Designing a minibinder for an Activator of Hsp90 ATPase homologue

The target is Activator of Hsp90 ATPase homologue 1/2-like C-terminal domain-containing protein.

Target sequence: MDEYGNVSWKEDRATVHFERWIDAAIDAVWEAISTDDGLEKWLAPAKVNLVPNGEVNVDFGEEGLAGGAIIELVPGQVLEYNWGFPGEPDSILRIELEAHSGGGTTLRLDHSLVPADQAVGYGAGWHAHIDQLVEVVTGRDVSDWYERFSELLPHYKGAA

Starting binder sequence: PSELLRELLDAIDRGASREEIEELMDRMADAGVELSDEEIADIKRRLADYAKRREVLYQRLVVKLYQLFGIR

The predicted pose of the binder on its target:
Amino acid sequence: MDEYGNVSWKEDRATVHFERWIDAAIDAVWEAISTDDGLEKWLAPAKVNLVPNGEVNVDFGEEGLAGGAIIELVPGQVLEYNWGFPGEPDSILRIELEAHSGGGTTLRLDHSLVPADQAVGYGAGWHAHIDQLVEVVTGRDVSDWYERFSELLPHYKGAA
Amino acid sequence: PSELLRELLDAIDRGASREEIEELMDRMADAGVELSDEEIADIKRRLADYAKRREVLYQRLVVKLYQLFGIR
């Protein structure tokens, strides 16, 4: 069964939220979300300056750079940064990791201040990318983002 | 299929701009065109080829497709 995220709306903004248990060590999940090589495997080519007041930039090629300034960094646990992208107002991406007492890692992802008309797309889009993240860190074949996004979109459209 | 649907499919296959494709979708919606699940799936397949590594473009177009013609 798919572990769907929640989308909540407040006027013209929304928050997309995911919580996932991942059968991988927290250090492996942290590397996947916080390094150039890690992000490239499940999201897109990226440049990460992982320091206070650093930046995360995710390169969608011709479409432009996503990301921005780091807002909060707790090494191994919390990475929060601005999510800018051409044609959209600024939003905020926060990822929190917690080592599970029974093994593995709980990942919480929050994308807040998302424009309301983008929330369904970001919901399905992050779901598909998080599936890829899980596959990367657990050593499985990585699914096709386009195929997964298309499969997932009806759920997020119907939840809206 | 309606003439507007054929125009949309042709525009996608020709690699028309995002704006032209969206305008055709708007014209179809304004004309009251309804799409079957099979027609939506066909449009999605063509959009996937059209978008090719332009993830944000694909996302925006498929969301618009569902907004205008999607799940009933």

All structures and outcomes here are computed predictions, untested by experiment.

The first step evaluates V56A+R60V, which is predicted to hurt binding. In the binder's fourth helix, Val56 rests against target Phe60, Glu63 and Phe85, while Arg60 forms a salt bridge with target Glu88. The variant cannot be placed reliably on the target. Lost hydrophobic bulk, lost charge or both could be responsible. The starting sequence remains the working design, which changes only when a step improves on it.

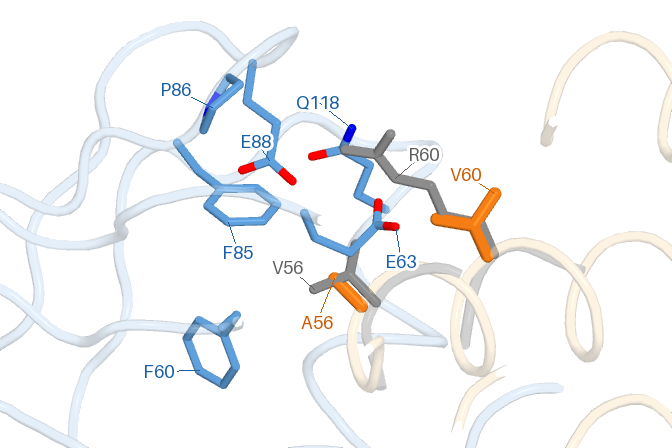
V56A+R60V near target Phe60, Phe85 and Glu88, with old side chains gray, new ones orange and target residues blue. Only one of the repeated predictions is pictured each time, with dashes for its possible hydrogen bonds; the text follows the consensus of the predictions, so the two can differ.

Predicted affinity for L57H+R60A is severely compromised. Binder Leu57 hydrogen-bonds to target Glu63 through its backbone, which histidine could also do, but alanine cannot reproduce the salt bridge of binder Arg60. No convincing complex emerges to show which change matters.

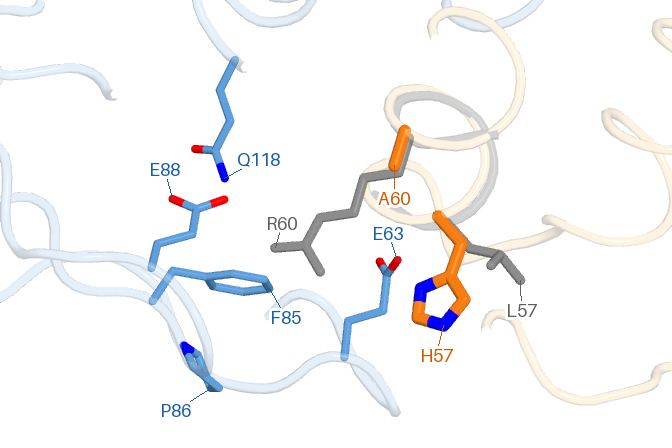
L57H+R60A beside target Glu63, Phe85 and Glu88.

Under E55H+L57F, interaction with the target is expected to be strongly disfavoured. Binder Glu55 begins the fourth helix, lying against target His129 and Trp145 and hydrogen-bonding to His129, while its backbone bonds to target Glu63 and Tyr146. Two new rings may crowd this closely fitted turn, though the variant's placement is uncertain.

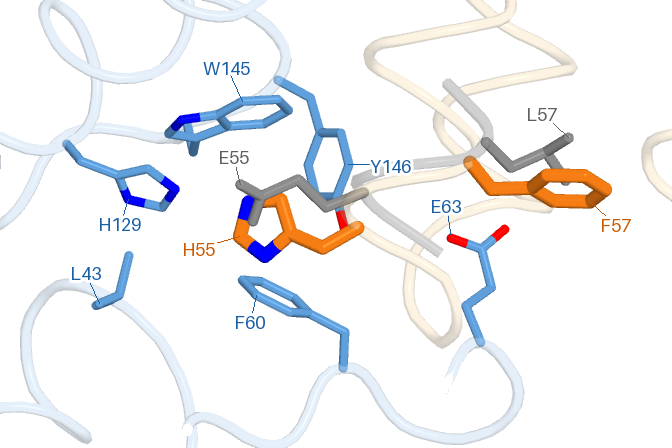
E55H+L57F with target Glu63, His129 and Trp145.

The S17D+E55N variant is predicted to bind far less tightly than the working design, and finds no clear position. Binder Ser17 sits in a loop without lasting target contact, so suspicion falls on position 55, where the shorter asparagine may fit poorly against target His129 and Trp145. An indirect effect of S17D remains possible.

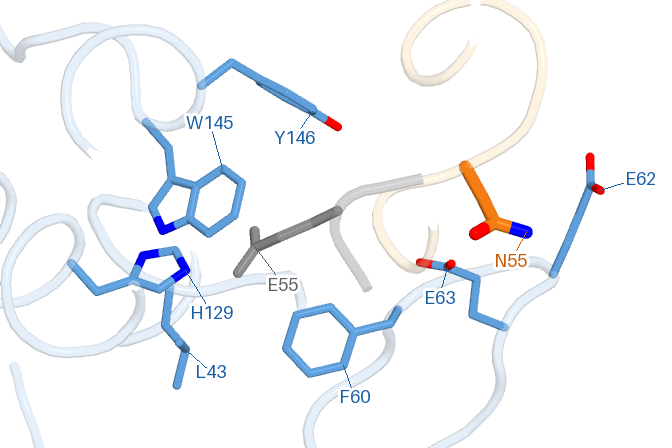
E55N overlaid on the earlier design's pose, near target His129 and Trp145.

R60Q+I71A in the binder greatly weakens modelled binding. Glutamine lacks the charge that pairs with target Glu88, and alanine shortens a binder loop residue that only grazes target Pro154. The bound arrangement is unresolved, so neither substitution can be singled out.

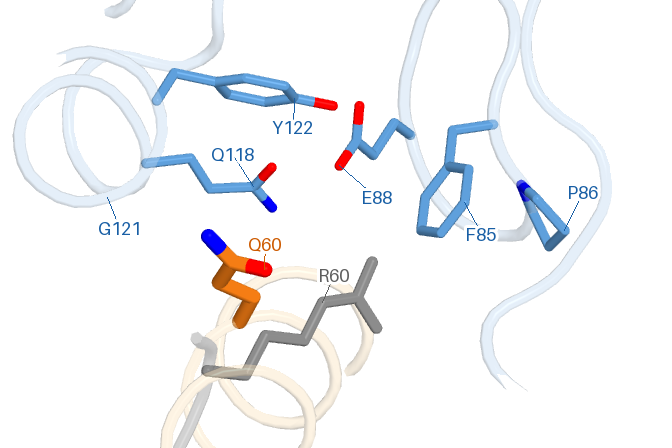
R60Q beside target Phe85, Glu88 and Gln118.

The Y58W substitution sharply compromises predicted affinity. Binder Tyr58 nestles against Trp145, Tyr146 and Phe149 on a helical stretch of the target, whereas tryptophan gives no trustworthy complex. Since this change comes alone, it suggests that being aromatic is not enough and that the site suits tyrosine's size and shape.

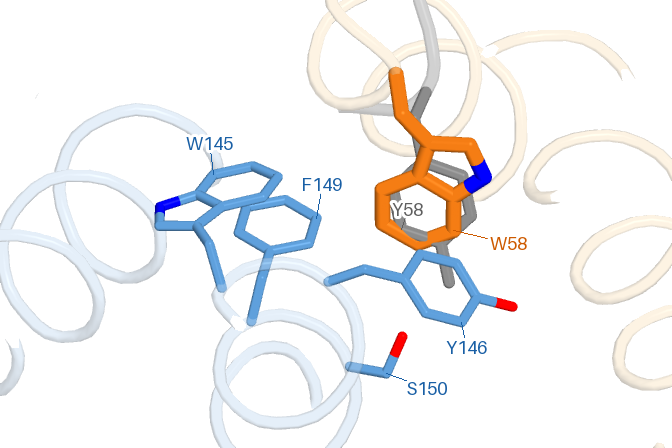
Y58W against target Trp145, Tyr146 and Phe149.

The next step evaluates R54K, which is predicted to help binding. In the binder loop before the fourth helix, Arg54 leans on target Glu63 and makes a backbone hydrogen bond to target Tyr146. Lysine keeps both and adds a salt bridge to target Glu62, probably because its shorter side chain positions the charge better. R54K enters the working design.

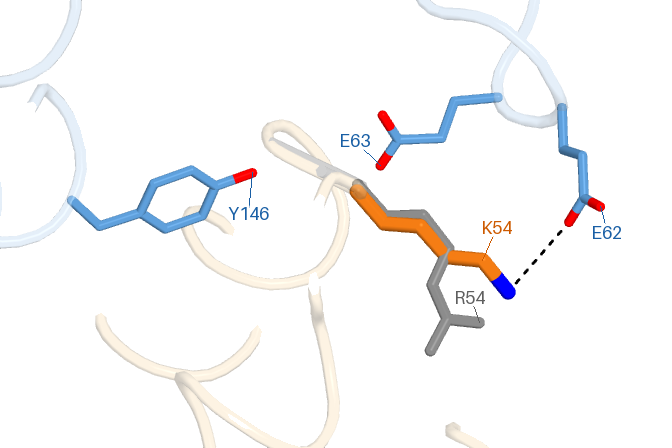
R54K with target Glu62, Glu63 and Tyr146.

Computed affinity for E55N+Q59G is much reduced, with no dependable placement. Besides shortening binder Glu55 again, this removes the side chain of binder Gln59, which lies against target Gly121 and Phe149. Glycine could both leave a gap and loosen the helix.

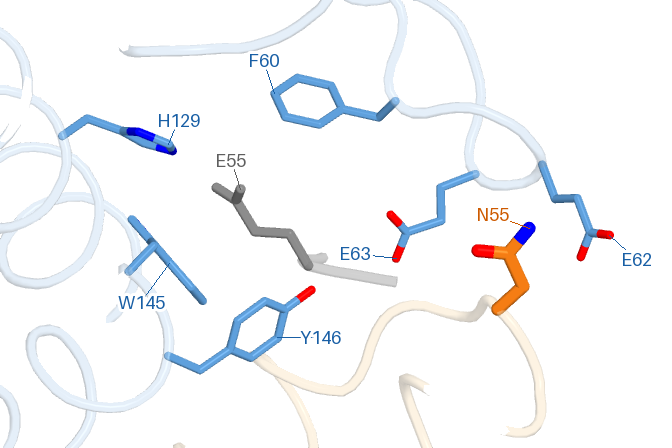
E55N superimposed on the earlier design's pose, beside target Glu63, His129 and Trp145.

With Q59L+I71L, the modelled interaction is heavily disfavoured. In the working design, binder Ile71 touches target Pro154 and Lys157. Leucine changes the branching there, and at position 59 it replaces a slender, polar-tipped side chain with a forked, greasy one. Either might fit badly, but the complex is too uncertain to tell.

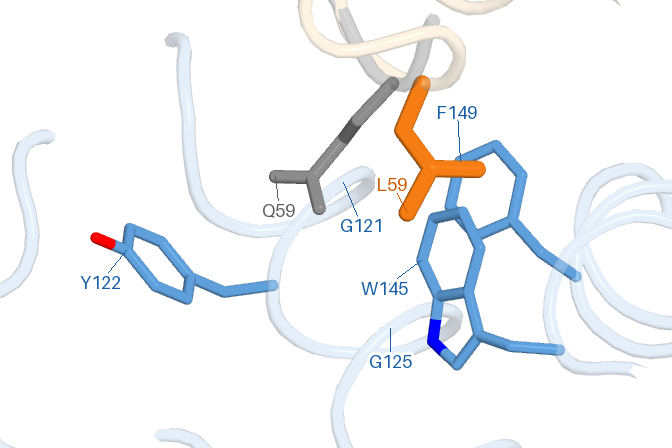
Q59L laid onto the earlier design's pose, near target Gly121 and Phe149.

The K54L+L57Y variant is expected to bind much less tightly than the working design. Leucine cannot keep the salt bridge from binder Lys54 to target Glu62, and tyrosine adds bulk where the binder backbone meets target Glu63. Both are plausible costs, although no reliable structure confirms them.

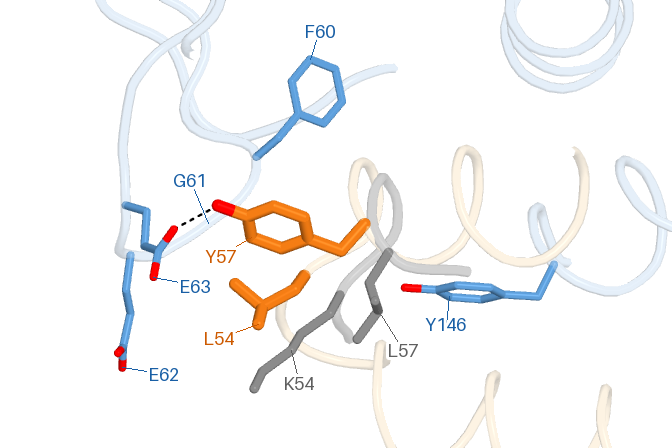
K54L+L57Y beside target Glu62, Glu63 and Tyr146.

E55F+Q59M in the binder greatly weakens predicted binding and leaves its position undefined. Phenylalanine gives up the hydrogen bond to target His129 and may be too large beside target Trp145. Methionine, meanwhile, removes the polar tip from the side chain facing target Gly121 and Phe149.

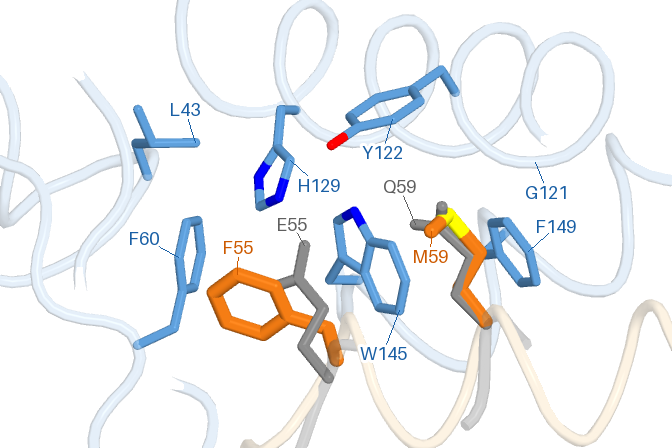
E55F+Q59M among target Gly121, His129, Trp145 and Phe149.

The E55P+V56F pair boosts predicted affinity. Binder Pro55 settles against target Phe60 and Trp145, giving up the glutamate's hydrogen bonds. Binder Phe56 keeps the valine's contacts and also reaches target Tyr122. Proline often suits the start of a helix, and phenylalanine probably fills the aromatic pocket better, but their contributions cannot be separated.

Elsewhere, binder Ala51 gains a backbone hydrogen bond to target Tyr146, binder Ile71 leaves target Pro154, and binder Arg60 loses its salt bridge to target Glu88. Neither that bridge nor the bond to target His129 therefore seems essential. Both substitutions are carried forward.

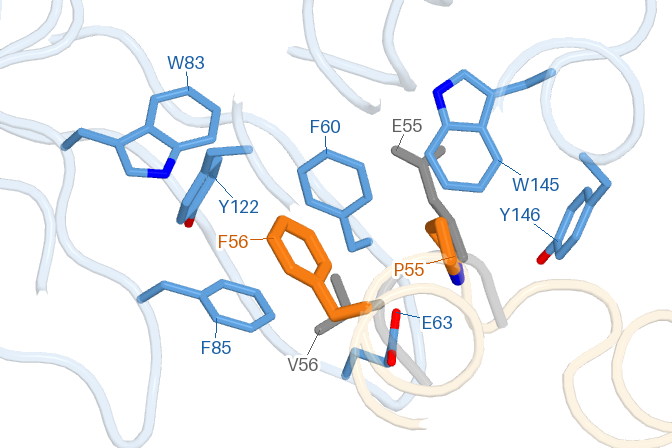
E55P+V56F with target Phe60, Phe85, Tyr122 and Trp145.

This step evaluates L57H+Q59S, which is predicted to hurt binding badly. Serine is probably too short to cover target Gly121 and Phe149 as binder Gln59 does. The backbone bond from binder Leu57 to target Glu63 says little about histidine's effect, and the variant has no settled placement.

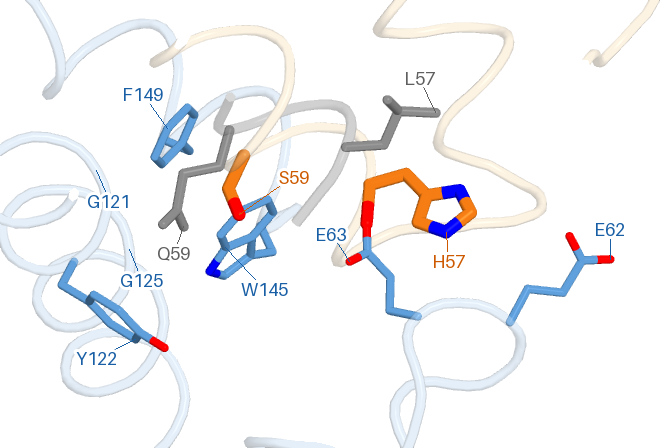
L57H+Q59S near target Glu63, Gly121 and Phe149.

Modelled affinity for F56W is severely compromised. Binder Trp56 retains the phenylalanine's contacts with target Phe60, Glu63, Phe85 and Tyr122, and adds target Trp83, so the contacts do not explain the loss. The larger ring may strain the pocket, since touching more residues need not mean fitting better.

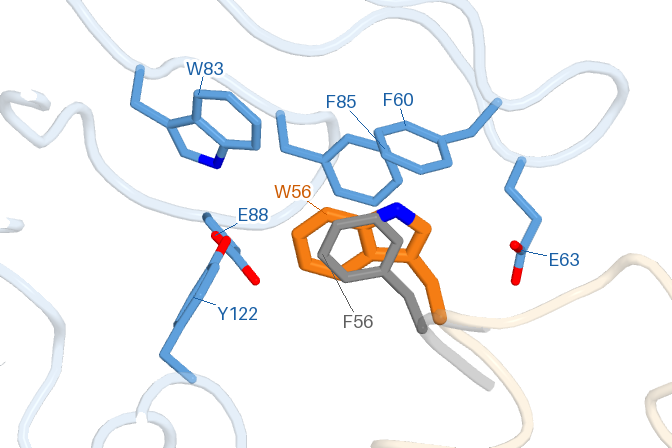
F56W among target Phe60, Trp83, Phe85 and Tyr122.

Under Q59K+V62M, interaction with the target is predicted to be favoured. Binder Lys59 keeps contact with target Gly121 and Phe149 and adds Trp145. Binder Met62 keeps target Phe149 and Leu153 and adds Ser150. These long, flexible side chains may follow the target's helical surface more closely, and lysine's charge can suit aromatic neighbours. Neither is tested alone, and both join the working design, in which binder Ile71 again touches target Pro154.

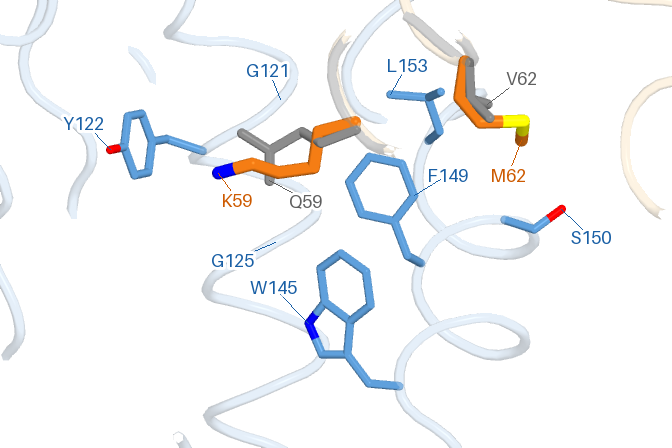
Q59K+V62M against target Gly121, Trp145, Phe149, Ser150 and Leu153.

The E39D+K59R variant is computed to bind far less tightly than the working design. Position 39, in the binder's third helix, makes no persistent target contact with either side chain. Binder Arg59 gains a salt bridge to target Glu88 and contact with Tyr122 but loses Trp145, while binder Ile71 slips off target Pro154. The new charge pair may not repay the lost packing.

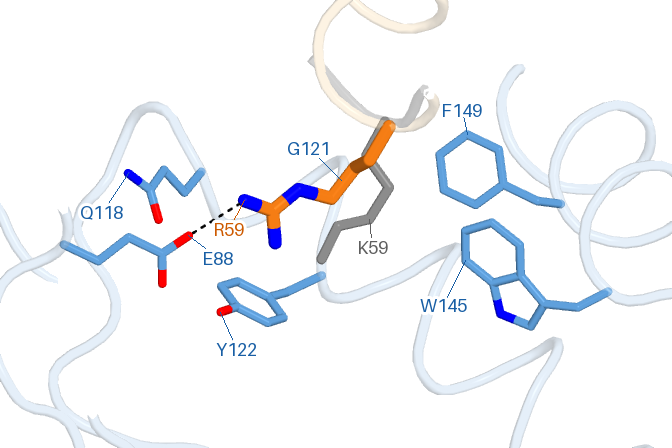
K59R with target Glu88, Tyr122, Trp145 and Phe149.

K59R+R72Q in the binder weakens predicted binding. The binder's terminal residue 72 has no stable target contact before or after, and Arg59 again trades target Trp145 for Glu88 and Tyr122. The repeat points to arginine as the likely problem, though the smaller loss here suggests that the accompanying substitutions matter too.

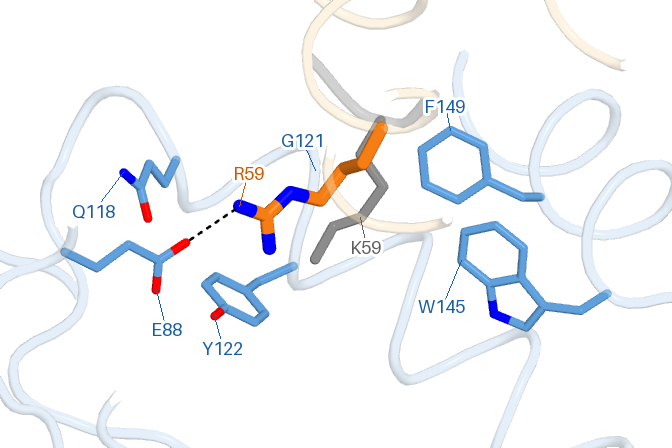
K59R beside target Glu88, Gly121, Tyr122 and Trp145.

The best design overall carries R54K+E55P+V56F+Q59K+V62M. It has a confidently modelled interface and is predicted to bind far better than the start.

Final binder sequence: PSELLRELLDAIDRGASREEIEELMDRMADAGVELSDEEIADIKRRLADYAKRKPFLYKRLMVKLYQLFGIR

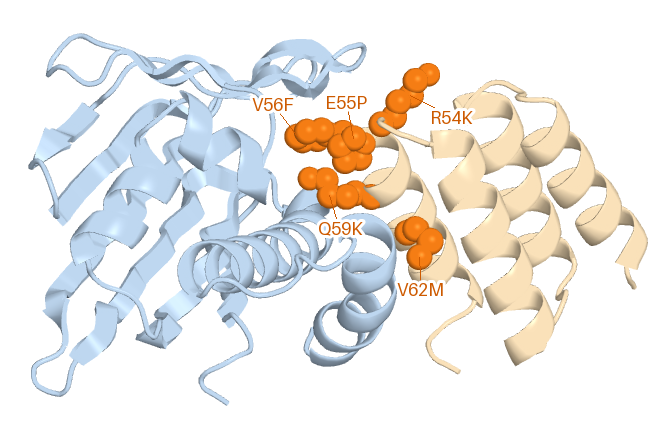
The whole final complex, with the target pale blue, the binder pale orange and side chains that differ from the start as orange spheres.

The predictions favour an interface carried by the binder's fourth helix and the loop before it. Backbone hydrogen bonds tie binder residues 51, 53 and 54 to target Tyr146, and binder residues 56 and 57 to target Glu63. The clearest side-chain preferences, from single substitutions, are lysine at 54 beside target Glu62, phenylalanine at 56 in the aromatic pocket, and tyrosine at 58 against target Trp145, Tyr146 and Phe149. Paired substitutions support compact proline at 55, lysine at 59 and flexible methionine at 62. Binder Val63 and Tyr66, never varied, extend the hydrophobic contact over target Leu153.

The predictions disfavour tryptophan at binder position 56 or 58. Less certainly, because the changes come in pairs, they also disfavour aromatic rings or asparagine at 55, small or purely hydrophobic residues or arginine at 59, and replacing binder Leu57 or Arg60. Above all, they favour side chains sized to the target's aromatic surface over extra bulk or a salt bridge gained at the cost of packing.